# An antibody Fv against a halobacterial DUF222 protein

The starting design was an antibody Fv, modelled against helices and an acidic loop of a DUF222 domain-containing protein from Halobacteria.

Target sequence: MTVDTGEAPITGAVVERVAQGVDPTPSAIADALLALNAELIGRHGELERRAVHVTVDGTRAYRVGRDEWAALLDDFDFDESTAAALRLAHTEQARLLFATAVGADDRFTSDEAGVVVGIDTAEQF

Starting design: VH: QVQLVQSGAEVKKPGSSVKVSCKASGGDFRVDGYHWVRQAPGQGLEWIGRIIPIISMTNYNQKFKGRATITADKSTSTAYMELSSLRSEDTAVYYCARWGYDYGKPSAYWGQGTLVTVSS VL: QIQLTQSPSSLSASVGDRVTITCSASSSVNRLYWYQQKPGKAPKAWIYYASTLASGVPSRFSGSGSGTDYTLTISSLQPEDFATYYCQQSSGKLWTFGGGTKVEIK

Computed backbone of the complex, before any changes:
Amino acid sequence: MTVDTGEAPITGAVVERVAQGVDPTPSAIADALLALNAELIGRHGELERRAVHVTVDGTRAYRVGRDEWAALLDDFDFDESTAAALRLAHTEQARLLFATAVGADDRFTSDEAGVVVGIDTAEQF
Amino acid sequence: QVQLVQSGAEVKKPGSSVKVSCKASGGDFRVDGYHWVRQAPGQGLEWIGRIIPIISMTNYNQKFKGRATITADKSTSTAYMELSSLRSEDTAVYYCARWGYDYGKPSAYWGQGTLVTVSS
Amino acid sequence: QIQLTQSPSSLSASVGDRVTITCSASSSVNRLYWYQQKPGKAPKAWIYYASTLASGVPSRFSGSGSGTDYTLTISSLQPEDFATYYCQQSSGKLWTFGGGTKVEIK
Repeated sequence: MTVDTGEAPITGAVVERVAQGVDPTPSAIADALLALNAELIGRHGELERRAVHVTVDGTRAYRVGRDEWAALLDDFDFDESTAAALRLAHTEQARLLFATAVGADDRFTSDEAGVVVGIDTAEQF
Repeated sequence: QVQLVQSGAEVKKPGSSVKVSCKASGGDFRVDGYHWVRQAPGQGLEWIGRIIPIISMTNYNQKFKGRATITADKSTSTAYMELSSLRSEDTAVYYCARWGYDYGKPSAYWGQGTLVTVSS
Repeated sequence: QIQLTQSPSSLSASVGDRVTITCSASSSVNRLYWYQQKPGKAPKAWIYYASTLASGVPSRFSGSGSGTDYTLTISSLQPEDFATYYCQQSSGKLWTFGGGTKVEIK
């Protein structure tokens, strides 16, 4: 029933919920998430110094401003509806991770969004 | 390791088309950027365009828009570049290049190049 | 789109010399890379993100810069450094190459 998101660390359930409010289909969102995830693997390290983050079971979530989030899409030609779907999916998944992490402040303001990326702990250290 | 193997050299007449292939092994073909770059004899590098296969997202240098077509076949991990309405100025070595991230680090691999000669 | 102007277009230098190559962008760029190309070969990635050496690149190479102005420096030129060096930017969805700098020994 739920879409397969592959290596992107955003569950099919999150994608299905987001898809109810946007034009792209769940599978189109999943494909876009996979393309963005490949970019985020290389770029998330900049966020480590600037953004509040948590790591839960090998998945990293960052809390960032909306302008900073939008800049992550600079290398893509996504339309507005797909860009919104990506932001909403990442933000919902990030909220779930922040809520799971012990002792983390899980509040996002209206001007904030989430970024979620899978990390290999060996590469971090 | 990522390897890119391109199709062999071609000799073409003006006005015809050429389609160059680039078969990838290693990496994740679906999400990597596959770029095409040419180099005329004695000249610099000139970007033609790219594709991200899983979303079929293509972007072209405006100079080649209307003549270049970049495609990908995910089932064979092969990218293609077709250039139509060939002229003698299109004589060049055509490279494919993969841009991606391996273990979180940027990584660019280039194919061996394909010489396309356009002469009457 | 963004234009990259490399200077000089060519140079001759002796083994042991310090060599500096510049790359100037028409507007601010996000990501700048350097490639080395030897005759008859495909380019090789040399420097990522203006200053990070690719694997296997000798420490005599360095890169610096931000915004519109970038440099590649070879602190003590060696015979194997004979090549053409290209800067490349990938801000946005497009790649742009500089015109190249040919480095000749002697």

Binder residues are marked HC (heavy chain) or LC (light chain), and numbering is sequential along each chain. HC Val31, Ile54 and Ile55 covered the target helix from Asp31 to Ala38, with HC Tyr101 farther along it. CDR-H2 and CDR-L3 shared the target loop from Asp75 to Phe78. All structures and binding effects described here, however plausible, were computed rather than measured. Each candidate was built on and compared with the best design so far, called the baseline.

## The hydrophobic patch

The first candidate combined HC V31I with LC R31Y. HC Val31 had rested against target Leu34, Ala35 and Ala38, while LC Arg31 lay near the similarly charged target Arg43. Predicted binding moved sharply downward. No reliable binding pose emerged, so neither replacement could be singled out, although isoleucine may have crowded the helix.

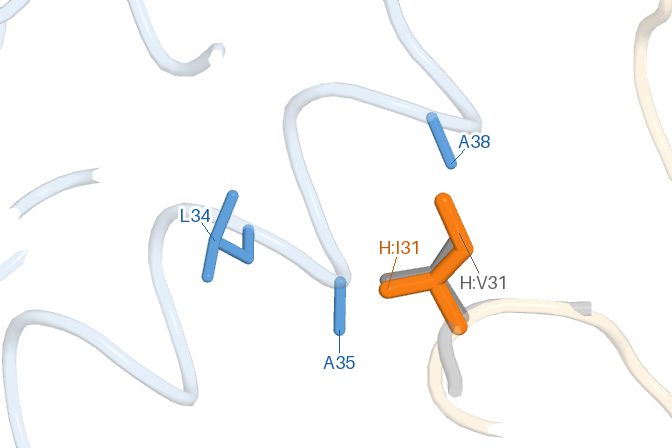
HC V31I beside target Leu34, Ala35 and Ala38, with the old side chain gray, the new one orange and target residues blue. The close-ups each come from a single predicted structure, whose polar contacts are dashed; the text counts only contacts that most of the models share.

HC R30F came together with HC M57S. The arginine had grazed target Leu34, and the methionine had lain across target Phe76, Asp77 and Phe78. The prediction was a steep decline in affinity from the baseline. The complex could not be modelled with confidence; serine was perhaps too short to cover the loop, but its effect was not isolated.

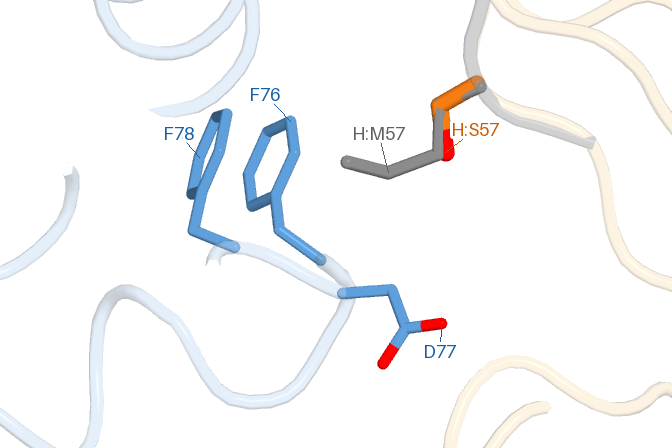
HC M57S, laid onto the baseline pose, beside target Phe76, Asp77 and Phe78.

Another candidate paired HC I55F with HC Y103N. The isoleucine had contacted target Asp31, Ala35 and Phe78, whereas the tyrosine had no consistent partner. After these replacements, the binder showed a large loss in computed affinity. Its placement was uncertain, and a ring too bulky for the space between helix and loop was only one possible cause.

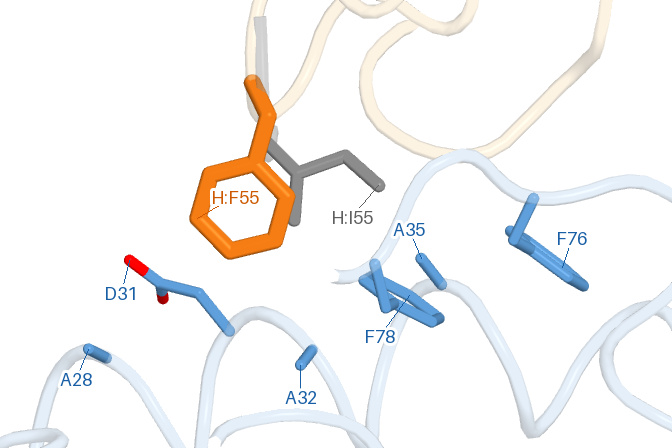
HC I55F among target Asp31, Ala35, Phe76, Phe78 and their neighbours.

## The acidic loop

LC S90D and LC G92H both altered CDR-L3. The serine had brushed target Asp75, to which the glycine backbone was hydrogen-bonded. Once both were in the sequence, predicted affinity was higher, and this candidate became the baseline. LC His92 leaned on target Asp74, while LC Asp90 put a negative charge near target Asp75. The added histidine surface may have outweighed that repulsion, though the gain could be assigned only to the pair.

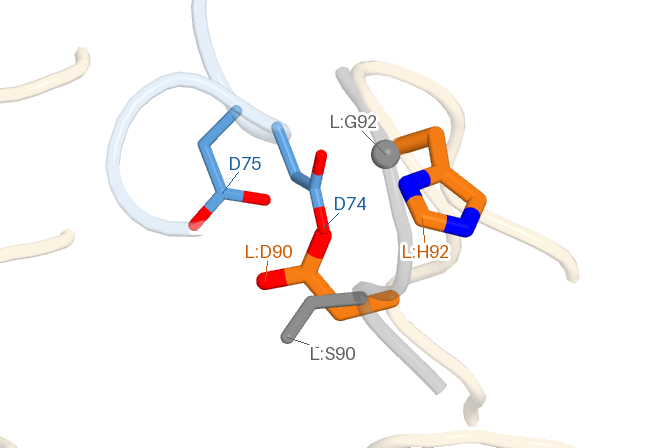
LC G92H and LC S90D beside target Asp74 and Asp75.

LC K93R replaced a lysine that lay along target Asp75, Phe76 and Asp77, hydrogen-bonding to the Phe76 backbone and forming a salt bridge with Asp77. The prediction flagged a loss of affinity. Arginine kept the packing and hydrogen bond but not the salt bridge, suggesting that its broader charged group fitted the site less well.

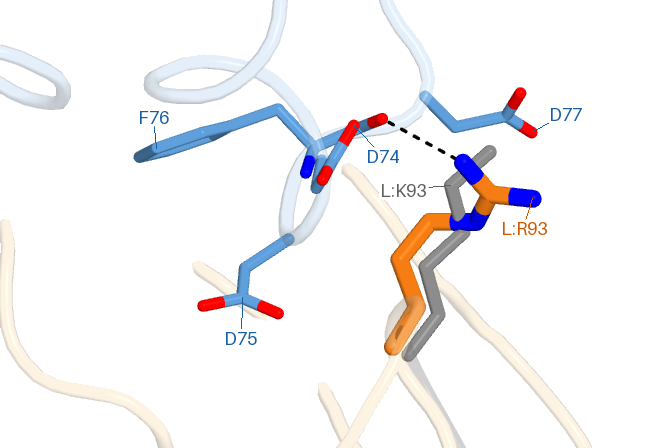
LC K93R beside target Asp74, Asp75, Phe76 and Asp77.

HC R50Y exchanged an arginine that had donated a hydrogen bond to the backbone of target Asp75. Modelled binding moved upward, and the replacement was carried forward. The tyrosine itself only skimmed Asp75. Elsewhere, HC Tyr101 gained contact with target Arg43, and LC Lys93 left target Asp77 for a salt bridge with target Glu39. The benefit therefore seemed to come from a resettling of the wider interface.

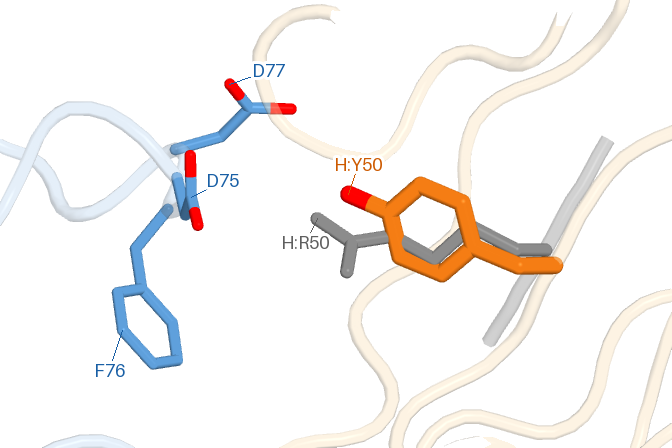
HC R50Y beside target Asp75, Phe76 and Asp77.

LC R31K altered an arginine that, though still near target Arg43, now formed a salt bridge with target Asp75. Computed affinity registered a decline from the baseline. Lysine retained the bridge and avoided the like charge, but HC Tyr101 lost its contact with target Arg43, an indirect cost that may have exceeded the local relief.

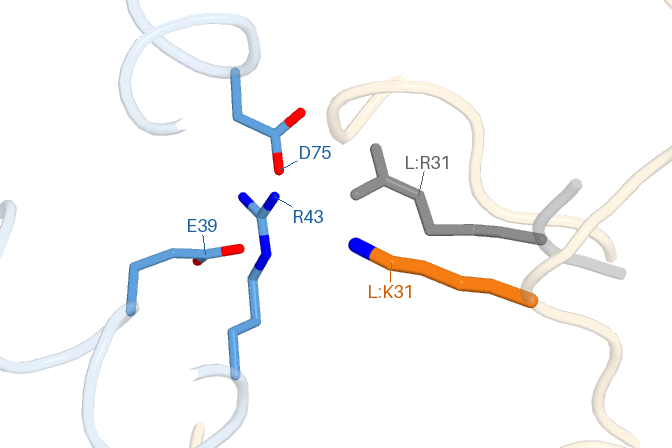
LC R31K with target Glu39, Arg43 and Asp75.

HC Y103V was combined with LC R31N, replacing a tyrosine in faint contact with target Glu123 and the arginine bridged to target Asp75. After these changes, the binder was expected to lose affinity. HC Val103 met target Gln124 and LC His92 reached target Asp75, but LC Asn31 had no lasting partner. The missing salt bridge was a plausible cause, though not separable from the valine's effect.

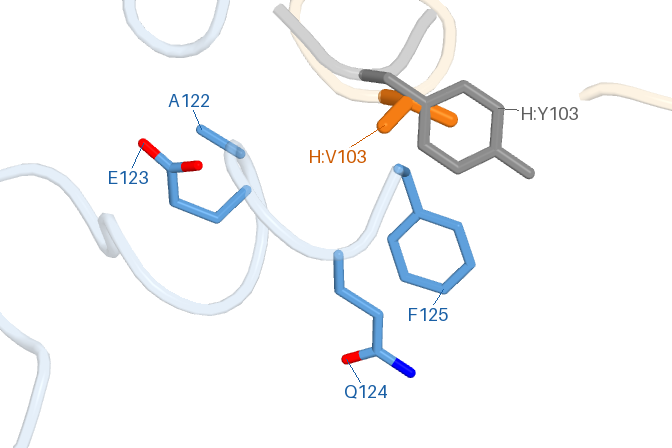
HC Y103V beside target Ala122, Glu123, Gln124 and Phe125.

## The helix face and adjoining loop

HC I55H replaced the isoleucine nestled among target Asp31, Ala35, Phe76 and Phe78. With histidine in the sequence, predicted affinity was far lower. No dependable pose was found. Together with the earlier phenylalanine candidate, this suggested that the largely nonpolar niche suited a branched aliphatic side chain better than a ring.

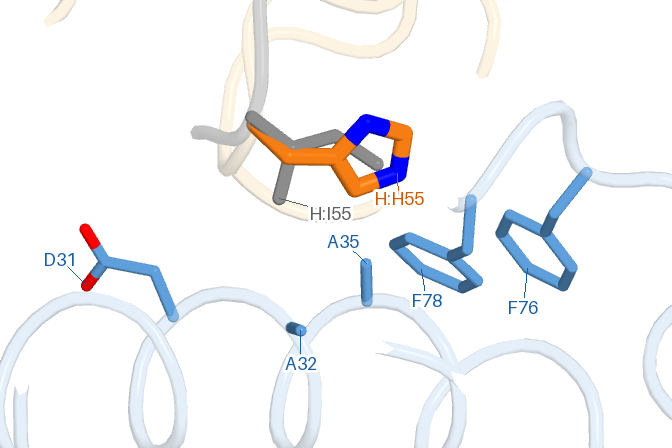
HC I55H, laid onto the baseline pose, among target Asp31, Ala32, Ala35, Phe76 and Phe78.

HC V31I was next paired with LC R31N. The valine had covered target Leu34, Ala35 and Ala38, and the arginine had bridged to target Asp75. The prediction signalled a large affinity loss. HC Ile31 no longer touched target Ala35, and the salt bridge disappeared. HC Ile52 also lost target Phe76, and HC Tyr101 lost target Glu39 and Arg43. Both candidates containing HC V31I fared very poorly, hinting that its extra carbon disturbed a close fit, although it was never tested alone.

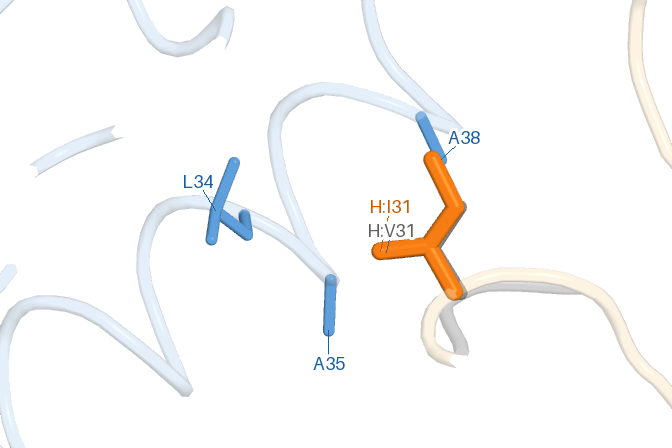
HC V31I against target Leu34, Ala35 and Ala38.

## The rim of the interface

HC T58H changed a threonine in marginal contact with target Asp77. The direction of predicted binding was downward. Histidine made no persistent contact with the target, and so small a change in contacts did not explain the result.

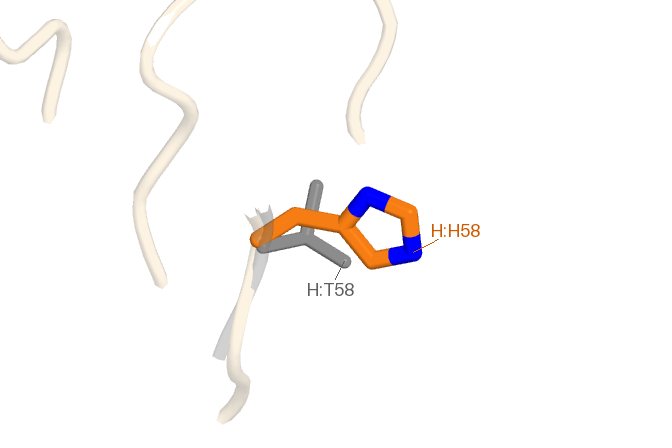
HC T58H, with no target residue near enough to be drawn.

HC G104S added a side chain where CDR-H3 lightly touched target Ile41 and Gly42. The computed result was a large decline in affinity from the baseline. Serine made the same light contacts, which left the loss unexplained; the loop may have depended on glycine's small size or backbone freedom.

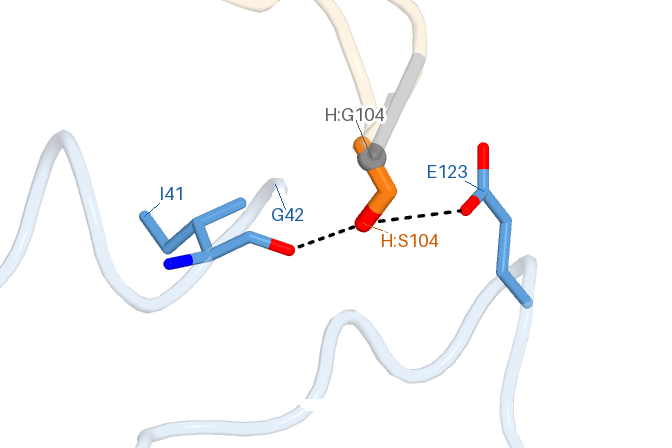
HC G104S near target Ile41, Gly42 and Glu123.

HC G104A put a methyl group on the same glycine beside target Ile41 and Gly42. After this replacement, the binder showed a large loss in modelled affinity. Alanine pressed against target Ile41 and Phe125, while HC Ile55 lost target Phe76. With polar and nonpolar replacements both costly, even a small side chain appeared unwelcome here.

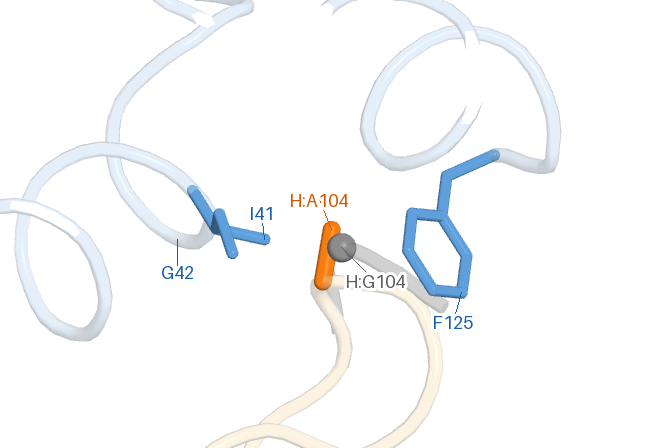
HC G104A near target Ile41, Gly42 and Phe125.

## CDR-H2 along the target loop

HC M57Q replaced the methionine spanning target Phe76, Asp77 and Phe78. Once glutamine was in place, predicted affinity was higher, and the replacement was kept. Glutamine gave up target Phe78 but still lay against Phe76 and Asp77, and it hydrogen-bonded to the backbone of target Asp75 and Asp77. It probably preserved much of methionine's reach while its amide satisfied exposed backbone groups.

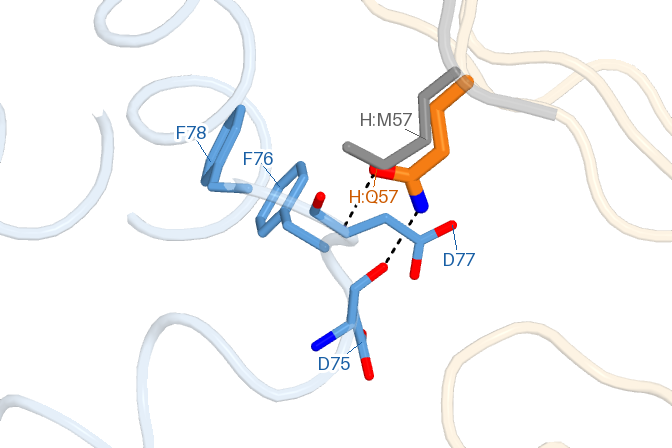
HC M57Q beside target Asp75, Phe76, Asp77 and Phe78.

## The assembled interface

The best design carried HC R50Y, HC M57Q, LC S90D and LC G92H, and was predicted to bind far better than the start, with a confidently modelled interface.

Final design: VH: QVQLVQSGAEVKKPGSSVKVSCKASGGDFRVDGYHWVRQAPGQGLEWIGYIIPIISQTNYNQKFKGRATITADKSTSTAYMELSSLRSEDTAVYYCARWGYDYGKPSAYWGQGTLVTVSS VL: QIQLTQSPSSLSASVGDRVTITCSASSSVNRLYWYQQKPGKAPKAWIYYASTLASGVPSRFSGSGSGTDYTLTISSLQPEDFATYYCQQDSHKLWTFGGGTKVEIK

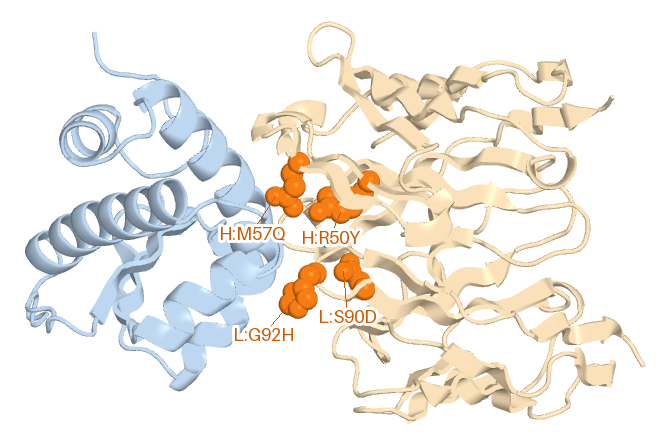
The whole final complex, with the target pale blue, the binder pale orange and side chains differing from the start as orange spheres.

The predictions favored compact aliphatic side chains at HC 31 and 55, which joined HC Ile52 and Ile54 over the target's helix face and loop phenylalanines. HC Tyr101 covered target Glu39, Gly42 and Arg43. Around the acidic loop, the favored partners were polar: HC Gln57 for the target backbone, HC Asn59 for target Asp77 and LC His92, introduced with LC Asp90, for target Asp74. LC Arg31 and LC Lys93 supplied salt bridges to target Asp75 and Glu39, respectively, yet tyrosine was preferred to arginine at HC 50, so the placement of charge seemed to matter more than its amount.

The predictions argued against rings at HC 55, added bulk at HC 31, histidine at HC 58 and even small side chains at HC 104, and against treating lysine and arginine as interchangeable at LC 31 and 93.